Biochemist: The target is a DUF169 domain-containing protein from Bacillota: MLTIKECNEYGRKLKELLLLRYEPIAMKLLENEEQVPEGAVRPKKDLGIHLALCQAFAMVRRQRTCLAMLKEDHWCVWPLISFGLVEIREGEDYYDKVVTANFVEDPEKAKEFFAKSYPRLEYGSYAGLVMAPLATAGFVPDLVLVYLRPAQLRSMLMSVKYKTGELLECKLDSVDSCVHSTIPVIKNGKYNVTVPDPGEYERGLTDEDEMIFSIPGNKLAELVEGLILIEKRGFGFKQLFMEMYTDFPRPLFYNDLFKMWRLDEGEIWKR

The starting nanobody, numbered sequentially along its chain, is: EVQLVESGGGLVQAGGSLRLSCVASGIITDEHVIAWYRQPPGNERDWVATIWGGILAYADSVKGRFTVSRDNAKNTLYLQMNSLEPEDTATYYCWDVSRNIWGQGTLVTVSS

Predicted complex (target, then binder):
């Protein structure tokens, strides 16, 4: 089991290895309000405002704030439903009507999607969540979110493949990225990749070229170790400003294969 | 390290106005969350107002009378207090929520 100090070190290491623009976000589910850490900011109680969860993510990653989001702190209904903070009573969520109006033409398909595919926790399992920069979090996270560009995502995927021998499979939605980046990871303990939804761009300060990579807390050490090992093998992340050119040196094993296939005949490298 | 300094407090008659300033020693941008709090004599600090970029929020007791604003070029936040009441008497603090830094406060006294 990871210690807080080890998690903080991994947060710093992620930023260094990937040259991340923003802090990795540590998140932990709270069973009750008494578990809210001392010093964590409550949007409604302390600031008189409500936040969409994507706004809370921005405040943490960009401004390094420690936030707790209980039922009363949310602006958006979808995290309330998905984190099980409200009981869905007959007719209260209106999911099929909203989804039909905006995202799924057929009401019966909208109902099926909600029942079968929409990620959510059982009502009442948790009172909320706390979030902080991973590098300074005072808790061991249940999951970590990383806002990153595709080139940085590539390095994450290389680490996953290096450690597991498997490709990562993800289901993508066009909306509700704050739900999809969190709930599936909590439920299945697997990495996830999420495309930021319209709210992320409109109110969550997400850059147009960013994606969200989600790390289960119990896989954090393995992921970072994979990144370190890949760097030692010469495949670490580098931010390069290269012009296109030809005939730069091949990796050594390419030369062996080209020789095996007789594709190196007539080459003159010594000129 | 950022420091916050409030000013503009003083003695005013009920119905009057004051403008408080909170000057930061470091850069403040629209991404920083800043709040005004007040501590009435012998009481706990109470939330007054919040500004975060374009988001403005006010406690019910001051809504319609107080206005918070920001001048990023001067690293300064303002609290415009109109139609002051004796119940507004307090030491007023600004809080940089993002950095968790408090000012030392400025006293406002409203006489009847």
């Amino acid at each position: 089991m990871l210690t807080i100090k080890e998690c903080n070190e991994y947060g710093r290491k992620l930023k260094e290895l990937l040259l991340l623009r923003y802090e990795p976000i540590a998140m932990k589910l709270l069973e009750n309000e008494e578990q809210v850490p001392e010093g964590a900011v409550r949007p409604k109680k302390d600031l008189g405002i409500h936040l969409a969860l994507c706004q809370a993510f921005a405040m943490v990653r960009r401004q390094r704030t420690c936030l707790a989001m209980l039922k009363e702190d949310h602006w958006c209904v979808w995290p309330l439903i998905s984190f099980g903070l409200v009981e869905i009573r007959e007719g209260e969520d209106y999911y099929d009507k909203v989804v039909t109006a905006n995202f799924v033409e057929d009401p019966e398909k909208a109902k099926e999607f909600f029942a079968k595919s929409y990620p959510r926790l059982e009502y009442g399992s948790y009172a909320g969540l706390v979030m902080a920069p991973l590098a300074t979090a005072g808790f061991v996270p249940d999951l970590v979110l990383v806002y990153l560009r595709p080139a940085q995502l590539r390095s994450m995927l290389m680490s996953v493949k290096y450690k597991t021998g498997e490709l990562l499979e993800c289901k993508l939605d066009s909306v509700d990225s704050c739900v999809h980046s969190t709930i599936p990871v909590i439920k299945n303990g697997k990495y996830n990749v999420t495309v930021p939804d319209p709210g992320e761009y409109e109110r969550g300060l997400t850059d147009e070229d960013e994606m969200i990579f989600s790390i289960p807390g119990n896989k954090l050490a393995e992921l970072v170790e994979g990144l370190i090992l890949i760097e030692k093998r010469g495949f670490g992340f580098k931010q390069l400003f290269m012009e296109m050119y030809t005939d730069f040196p091949r990796p050594l094993f390419y030369n062996d294969l080209f020789k095996m296939w007789r594709l190196d005949e007539g080459e003159i490298w010594k000129r | 390290e950022v420091q916050l300094v409030e000013s503009g407090g003083g003695l005013v008659q009920a119905g009057g106005s004051l403008r408080l300033s909170c000057v930061a020693s470091g850069i403040i941008t629209d991404e920083h969350v800043i709040a005004w709090y007040r501590q009435p004599p012998g009481n706990e600090r109470d939330w007054v107002a919040t500004i975060w970029g374009g988001i403005l929020a006010y406690a019910d007791s001051v809504k319609g009378r107080f206005t918070v604003s920001r001048d990023n070029a001067k690293n300064t936040l303002y609290l415009q207090m109109n139609s002051l009441e004796p119940e507004d008497t307090a030491t007023y603090y600004c809080w940089d929520v993002s950095r968790n830094i408090w000012g030392q406060g400025t006293l406002v006294t409203v006489s009847s």

Structural biologist: All structures and binding effects here come from computation, not measurement.

Biochemist: What does p.Trp52Met/p.Ser98Gly do?

Structural biologist: It is expected to help, and becomes the baseline. In the binder's CDR2, Trp52 lies against the target's Leu51, Gln55 and Met59, whereas methionine keeps only Leu51. In CDR3, Gly98 trades serine's contact with target Gln63 for a backbone hydrogen bond to Thr65. That bond may outweigh the lost packing, but the mutations aren't separated.

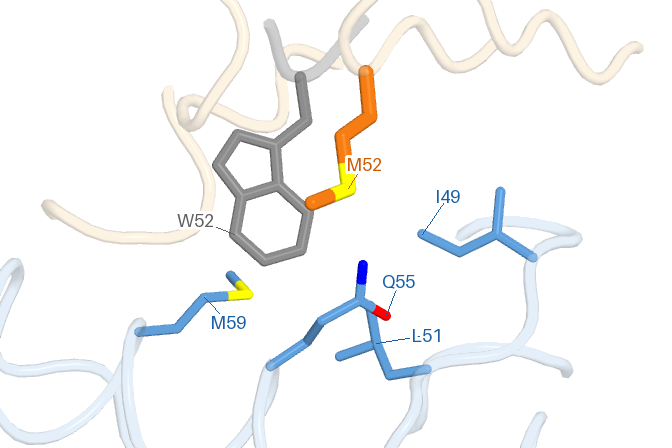
The p.Trp52Met site with target Ile49, Leu51, Gln55 and Met59, showing the old side chain in gray, the new in orange and target residues in blue. Throughout, dashed lines are the polar contacts of just the one model drawn; the discussion ignores those that don't recur across predictions.

Biochemist: And p.Val33Ile/p.Gly98Asp/p.Arg99Asn?

Structural biologist: Predicted affinity is far lower, with no reliable binding mode. In the baseline, CDR1's Val33 rests on target Met59, Gly98 bonds to Thr65, and Arg99 grazes Gln63. Extra bulk or the shift toward negative charge could be responsible.

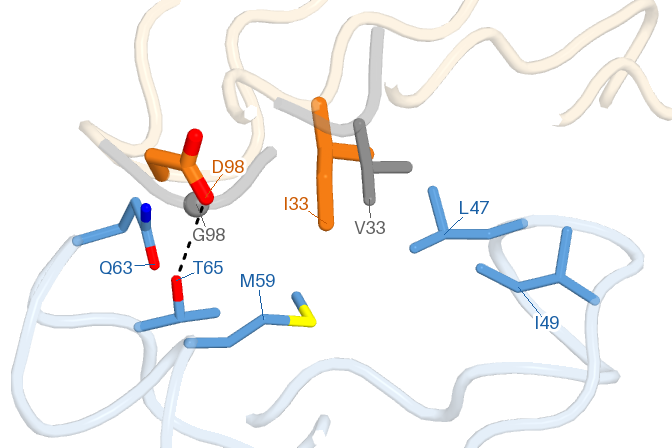
The p.Gly98Asp and p.Val33Ile sites with target Leu47, Ile49, Met59, Gln63 and Thr65.

Biochemist: How about p.Val97Ile/p.Arg99Gly, both in CDR3?

Structural biologist: They are predicted to diminish binding sharply. Ile97 covers target Val41 and Leu47 just as valine does, while Gly99 makes no lasting contact. The binder's Trp95 leaves Leu47 and Gly98 loses its Thr65 bond, suggesting an unsettled loop that new CDR1 contacts don't make up for.

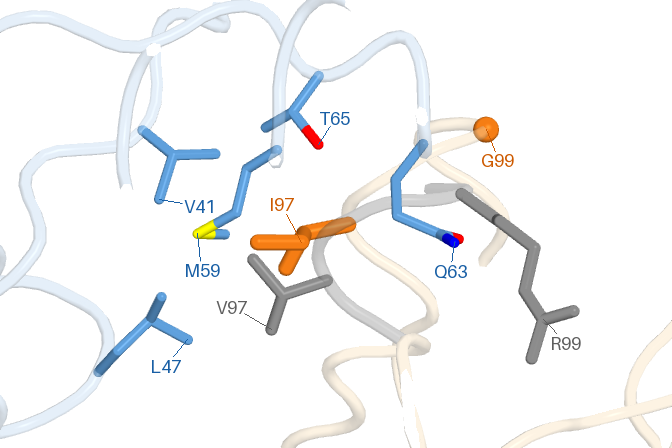
The p.Val97Ile and p.Arg99Gly sites with target Val41, Leu47, Met59, Gln63 and Thr65.

Biochemist: What about p.Thr50Asp in CDR2?

Structural biologist: It is expected to hurt badly. Thr50 hydrogen-bonds to the backbone of target Leu47 and nestles against Leu47 and Ile49. With aspartate, no convincing complex emerges, probably because burying a charge beside these greasy residues is costly.

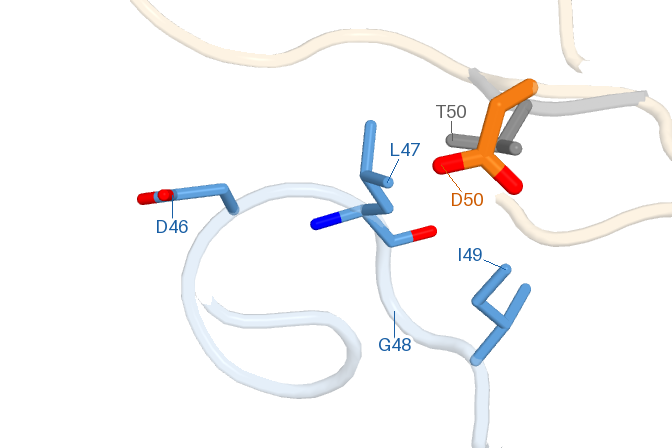
The p.Thr50Asp variant overlaid on the baseline's pose, with target Asp46, Leu47, Gly48 and Ile49.

Biochemist: And p.Thr50Trp/p.Gly98Asp?

Structural biologist: Predicted affinity is much lower, and the nanobody's placement is uncertain. Tryptophan may be too big for threonine's spot against Leu47, and aspartate may disturb the backbone bond to Thr65. Either could be enough.

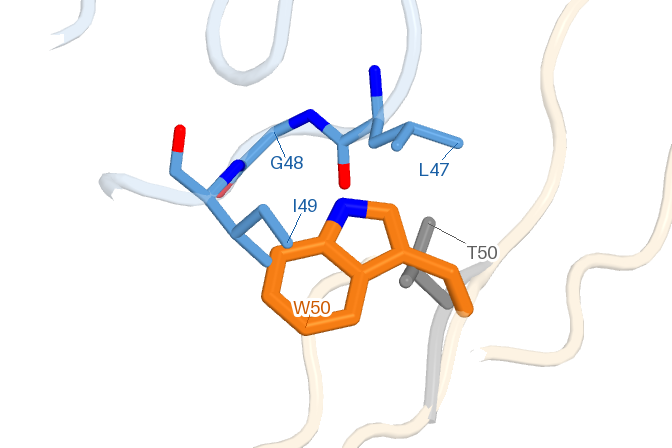
The p.Thr50Trp site overlaid on the baseline's pose, with target Leu47, Gly48 and Ile49.

Biochemist: What happens with p.Thr50Ser/p.Gly98Tyr?

Structural biologist: The pair is expected to hurt greatly, again leaving no trustworthy arrangement. Serine keeps a hydroxyl but lacks threonine's methyl for packing near Leu47 and Ile49, while tyrosine may crowd CDR3 near Thr65.

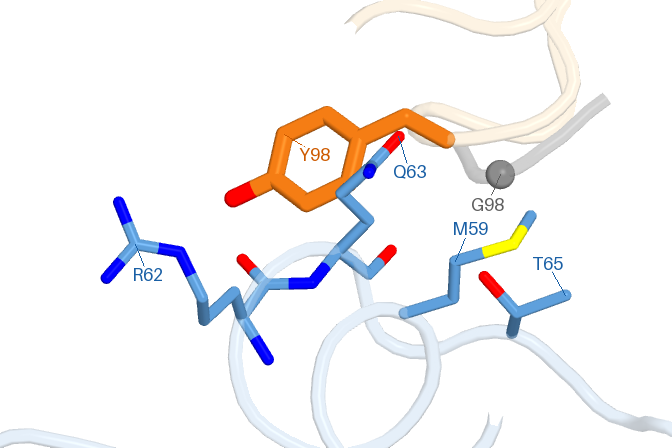
The p.Gly98Tyr site overlaid on the baseline's pose, with target Met59, Arg62, Gln63 and Thr65.

Biochemist: What does p.Glu31Tyr do in CDR1?

Structural biologist: It is predicted to diminish binding substantially. Tyr31 keeps the backbone bond to target Gln63 and lies against Gln63 and Leu205, but cannot form glutamate's salt bridge with Arg62. The Gly98 bond to Thr65 also goes. Aromatic packing apparently doesn't repay those polar losses.

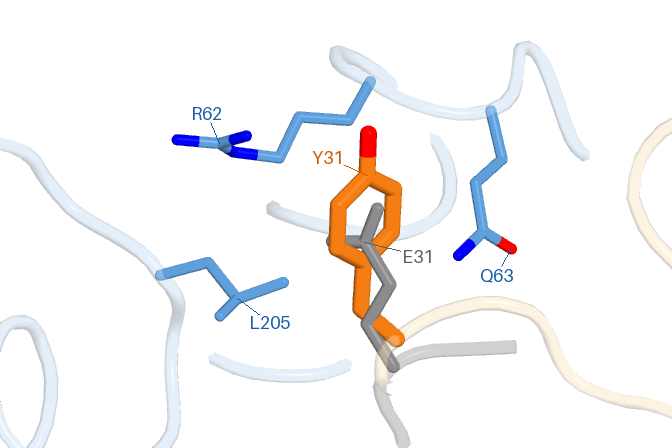
The p.Glu31Tyr site with target Arg62, Gln63 and Leu205.

Biochemist: And p.Thr29Ile/p.His32Glu in the same loop?

Structural biologist: Predicted affinity is far lower. Neither residue at 29 holds onto the target, and Glu32 only brushes Gln63, where histidine sits firmly. Although Met52 gains target Met59, Glu31 loses Arg62 and Leu205, and Gly98 its Thr65 bond. The loop seems to give up anchors without finding a charged partner.

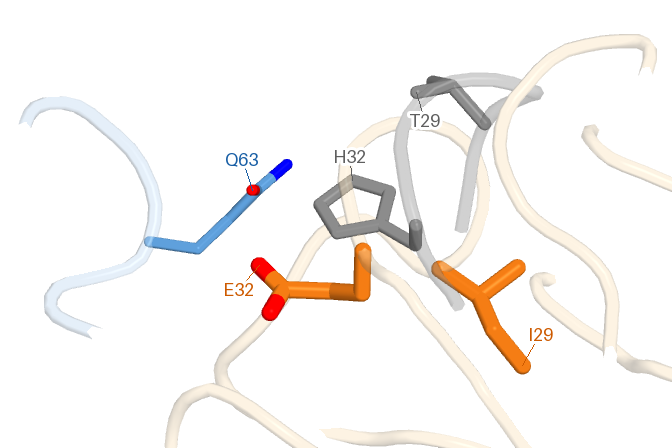
The p.His32Glu and p.Thr29Ile sites with target Gln63.

Biochemist: What about p.Glu31Phe/p.Trp95Arg/p.Gly98Leu?

Structural biologist: This is expected to hurt severely, and no dependable complex is found. Phe31 cannot pair with Arg62, Arg95 replaces a ring lying on hydrophobic Val41 and Leu47 with a charge, and Leu98 adds bulk near Thr65. Their shares of the damage are unknown.

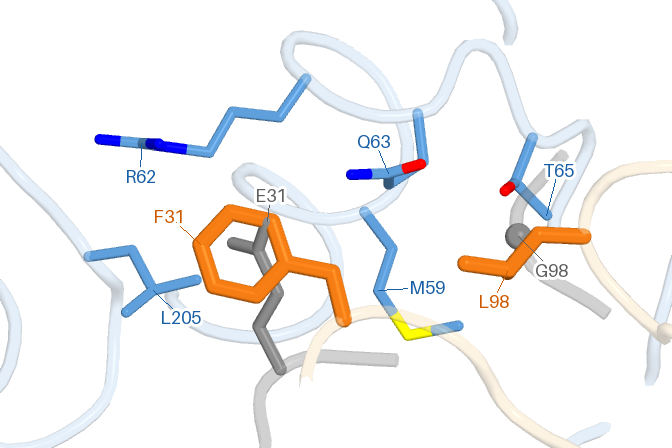
The p.Glu31Phe and p.Gly98Leu sites with target Met59, Arg62, Gln63, Thr65 and Leu205.

Biochemist: And p.Asp30Ser in CDR1?

Structural biologist: It is predicted to boost binding, so it joins the baseline. Neither aspartate nor serine consistently touches the target, so the contacts don't explain the gain.

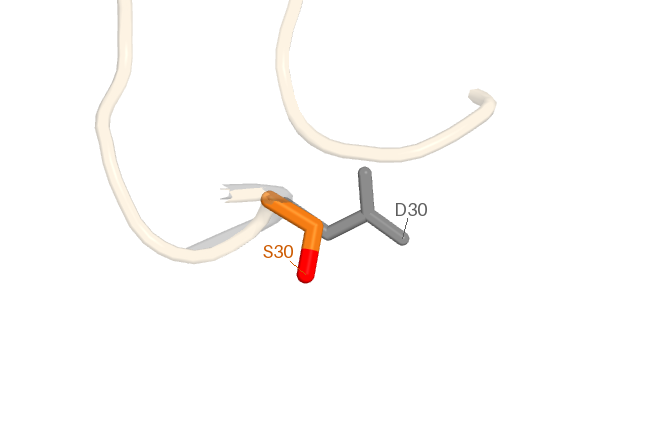
The p.Asp30Ser site, with no target residue near enough to draw.

Biochemist: How does p.Thr29Val/p.His32Glu/p.Met52Trp fare?

Structural biologist: Predicted affinity is higher, and all three are carried forward. Val29 stays off the target. Glu32 now forms a salt bridge with target Arg64, replacing histidine's contact with Gln63. Where methionine touches only Leu51, the restored Trp52 spreads over Gln55, Ala58, Met59 and Gln63, and hydrogen-bonds to Gln63. These gains plausibly outweigh Glu31 losing Arg62 and Leu205, and Arg99 sitting near the like-charged Arg64. Glu32 finds no such bridge in the Ile29 variant, so its surroundings seem to matter.

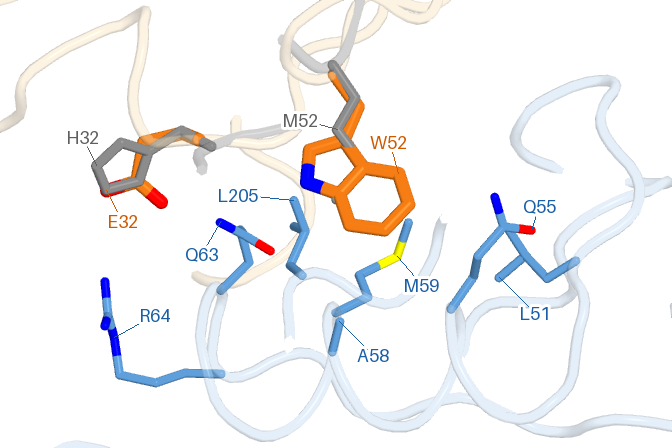
The p.Met52Trp and p.His32Glu sites, with the old binder overlaid on the new pose, beside target Leu51, Gln55, Ala58, Met59, Gln63, Arg64 and Leu205.

Biochemist: What about p.Gly98Asn/p.Arg99Glu?

Structural biologist: It is predicted to diminish binding greatly, despite attractive contacts. Asn98 hydrogen-bonds to Thr65 and the Gln63 backbone, which glycine only skims, and Glu99 turns repulsion from Arg64 into a salt bridge. However, Glu32 loses its own bridge, and binder Val33 and Trp47 slip off Gln63 and Asp46, respectively. The glutamates may compete, though that hardly explains so large a drop.

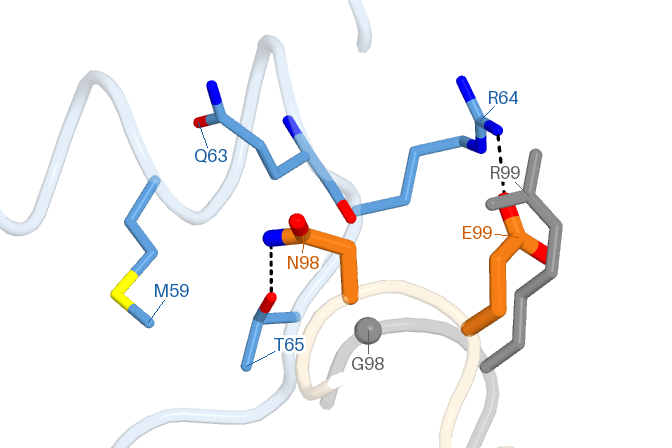
The p.Gly98Asn and p.Arg99Glu sites with target Met59, Gln63, Arg64 and Thr65.

Biochemist: And p.Gly98Ser alone?

Structural biologist: Predicted affinity is about the same, so the baseline keeps glycine. Serine adds hydrogen bonds to Thr65 and the Gln63 backbone, but Glu32 loses Arg64 and Trp95 leaves Val41. The gains and losses appear to cancel.

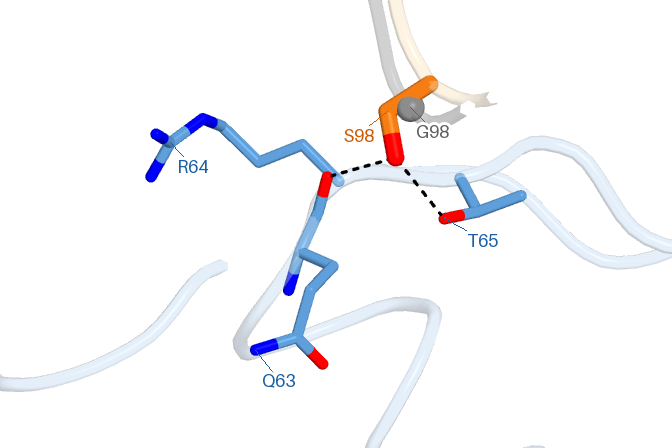
The p.Gly98Ser site with target Gln63, Arg64 and Thr65.

Biochemist: What does p.Thr50Val/p.Val97Ala/p.Arg99Lys do?

Structural biologist: It is expected to hurt considerably. Val50 still touches Leu47 but has no hydroxyl to bond with its backbone, Ala97 scarcely reaches Val41 and Leu47, and Lys99 makes no stable contact. The nanobody shifts, and CDR1 loses its Gln63 hydrogen bond and Arg64 bridge. A weaker grip around Leu47 is a plausible cause.

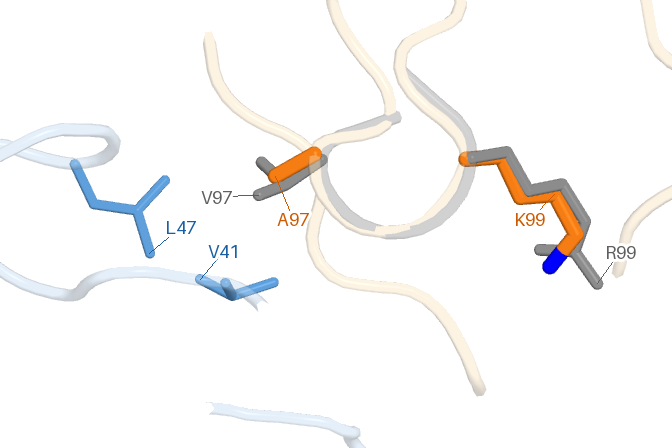
The p.Val97Ala and p.Arg99Lys sites, with the old binder overlaid on the new pose, beside target Val41 and Leu47.

Biochemist: Which design is best overall?

Structural biologist: The one carrying p.Thr29Val/p.Asp30Ser/p.His32Glu/p.Ser98Gly, with a confidently modelled interface and far higher predicted affinity than the start: EVQLVESGGGLVQAGGSLRLSCVASGIIVSEEVIAWYRQPPGNERDWVATIWGGILAYADSVKGRFTVSRDNAKNTLYLQMNSLEPEDTATYYCWDVGRNIWGQGTLVTVSS

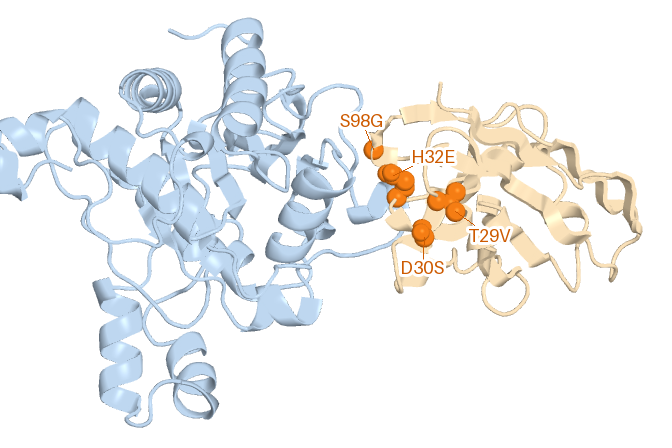
The final complex, with the target pale blue, the binder pale orange and side chains that differ from the start as orange spheres.

Biochemist: So what does this target want from a binder?

Structural biologist: The predictions favor hydrophobic packing combined with backbone hydrogen bonds around target Asp46 and Leu47. The binder's framework Tyr37 bonds to the Asp46 backbone, while Trp47 and the small, hydroxyl-bearing Thr50 bond to that of Leu47. Nonpolar Trp95 and Val97 cover Val41, with Val97 also on Leu47.

On the target's helix from Gln55 to Gln63, they favor a broad aromatic at binder position 52, with compact Val33 alongside. CDR1 suits glutamates at 31 and 32, near target Arg62 and Arg64, and serine over aspartate at 30.

They disfavor aspartate at 50 and tyrosine at 31. Every variant replacing Thr50 or Arg99, or putting anything larger than serine at 98, fares much worse, though nearly all carry several mutations. Above all, the predictions favor keeping these anchors together over adding a contact that displaces others.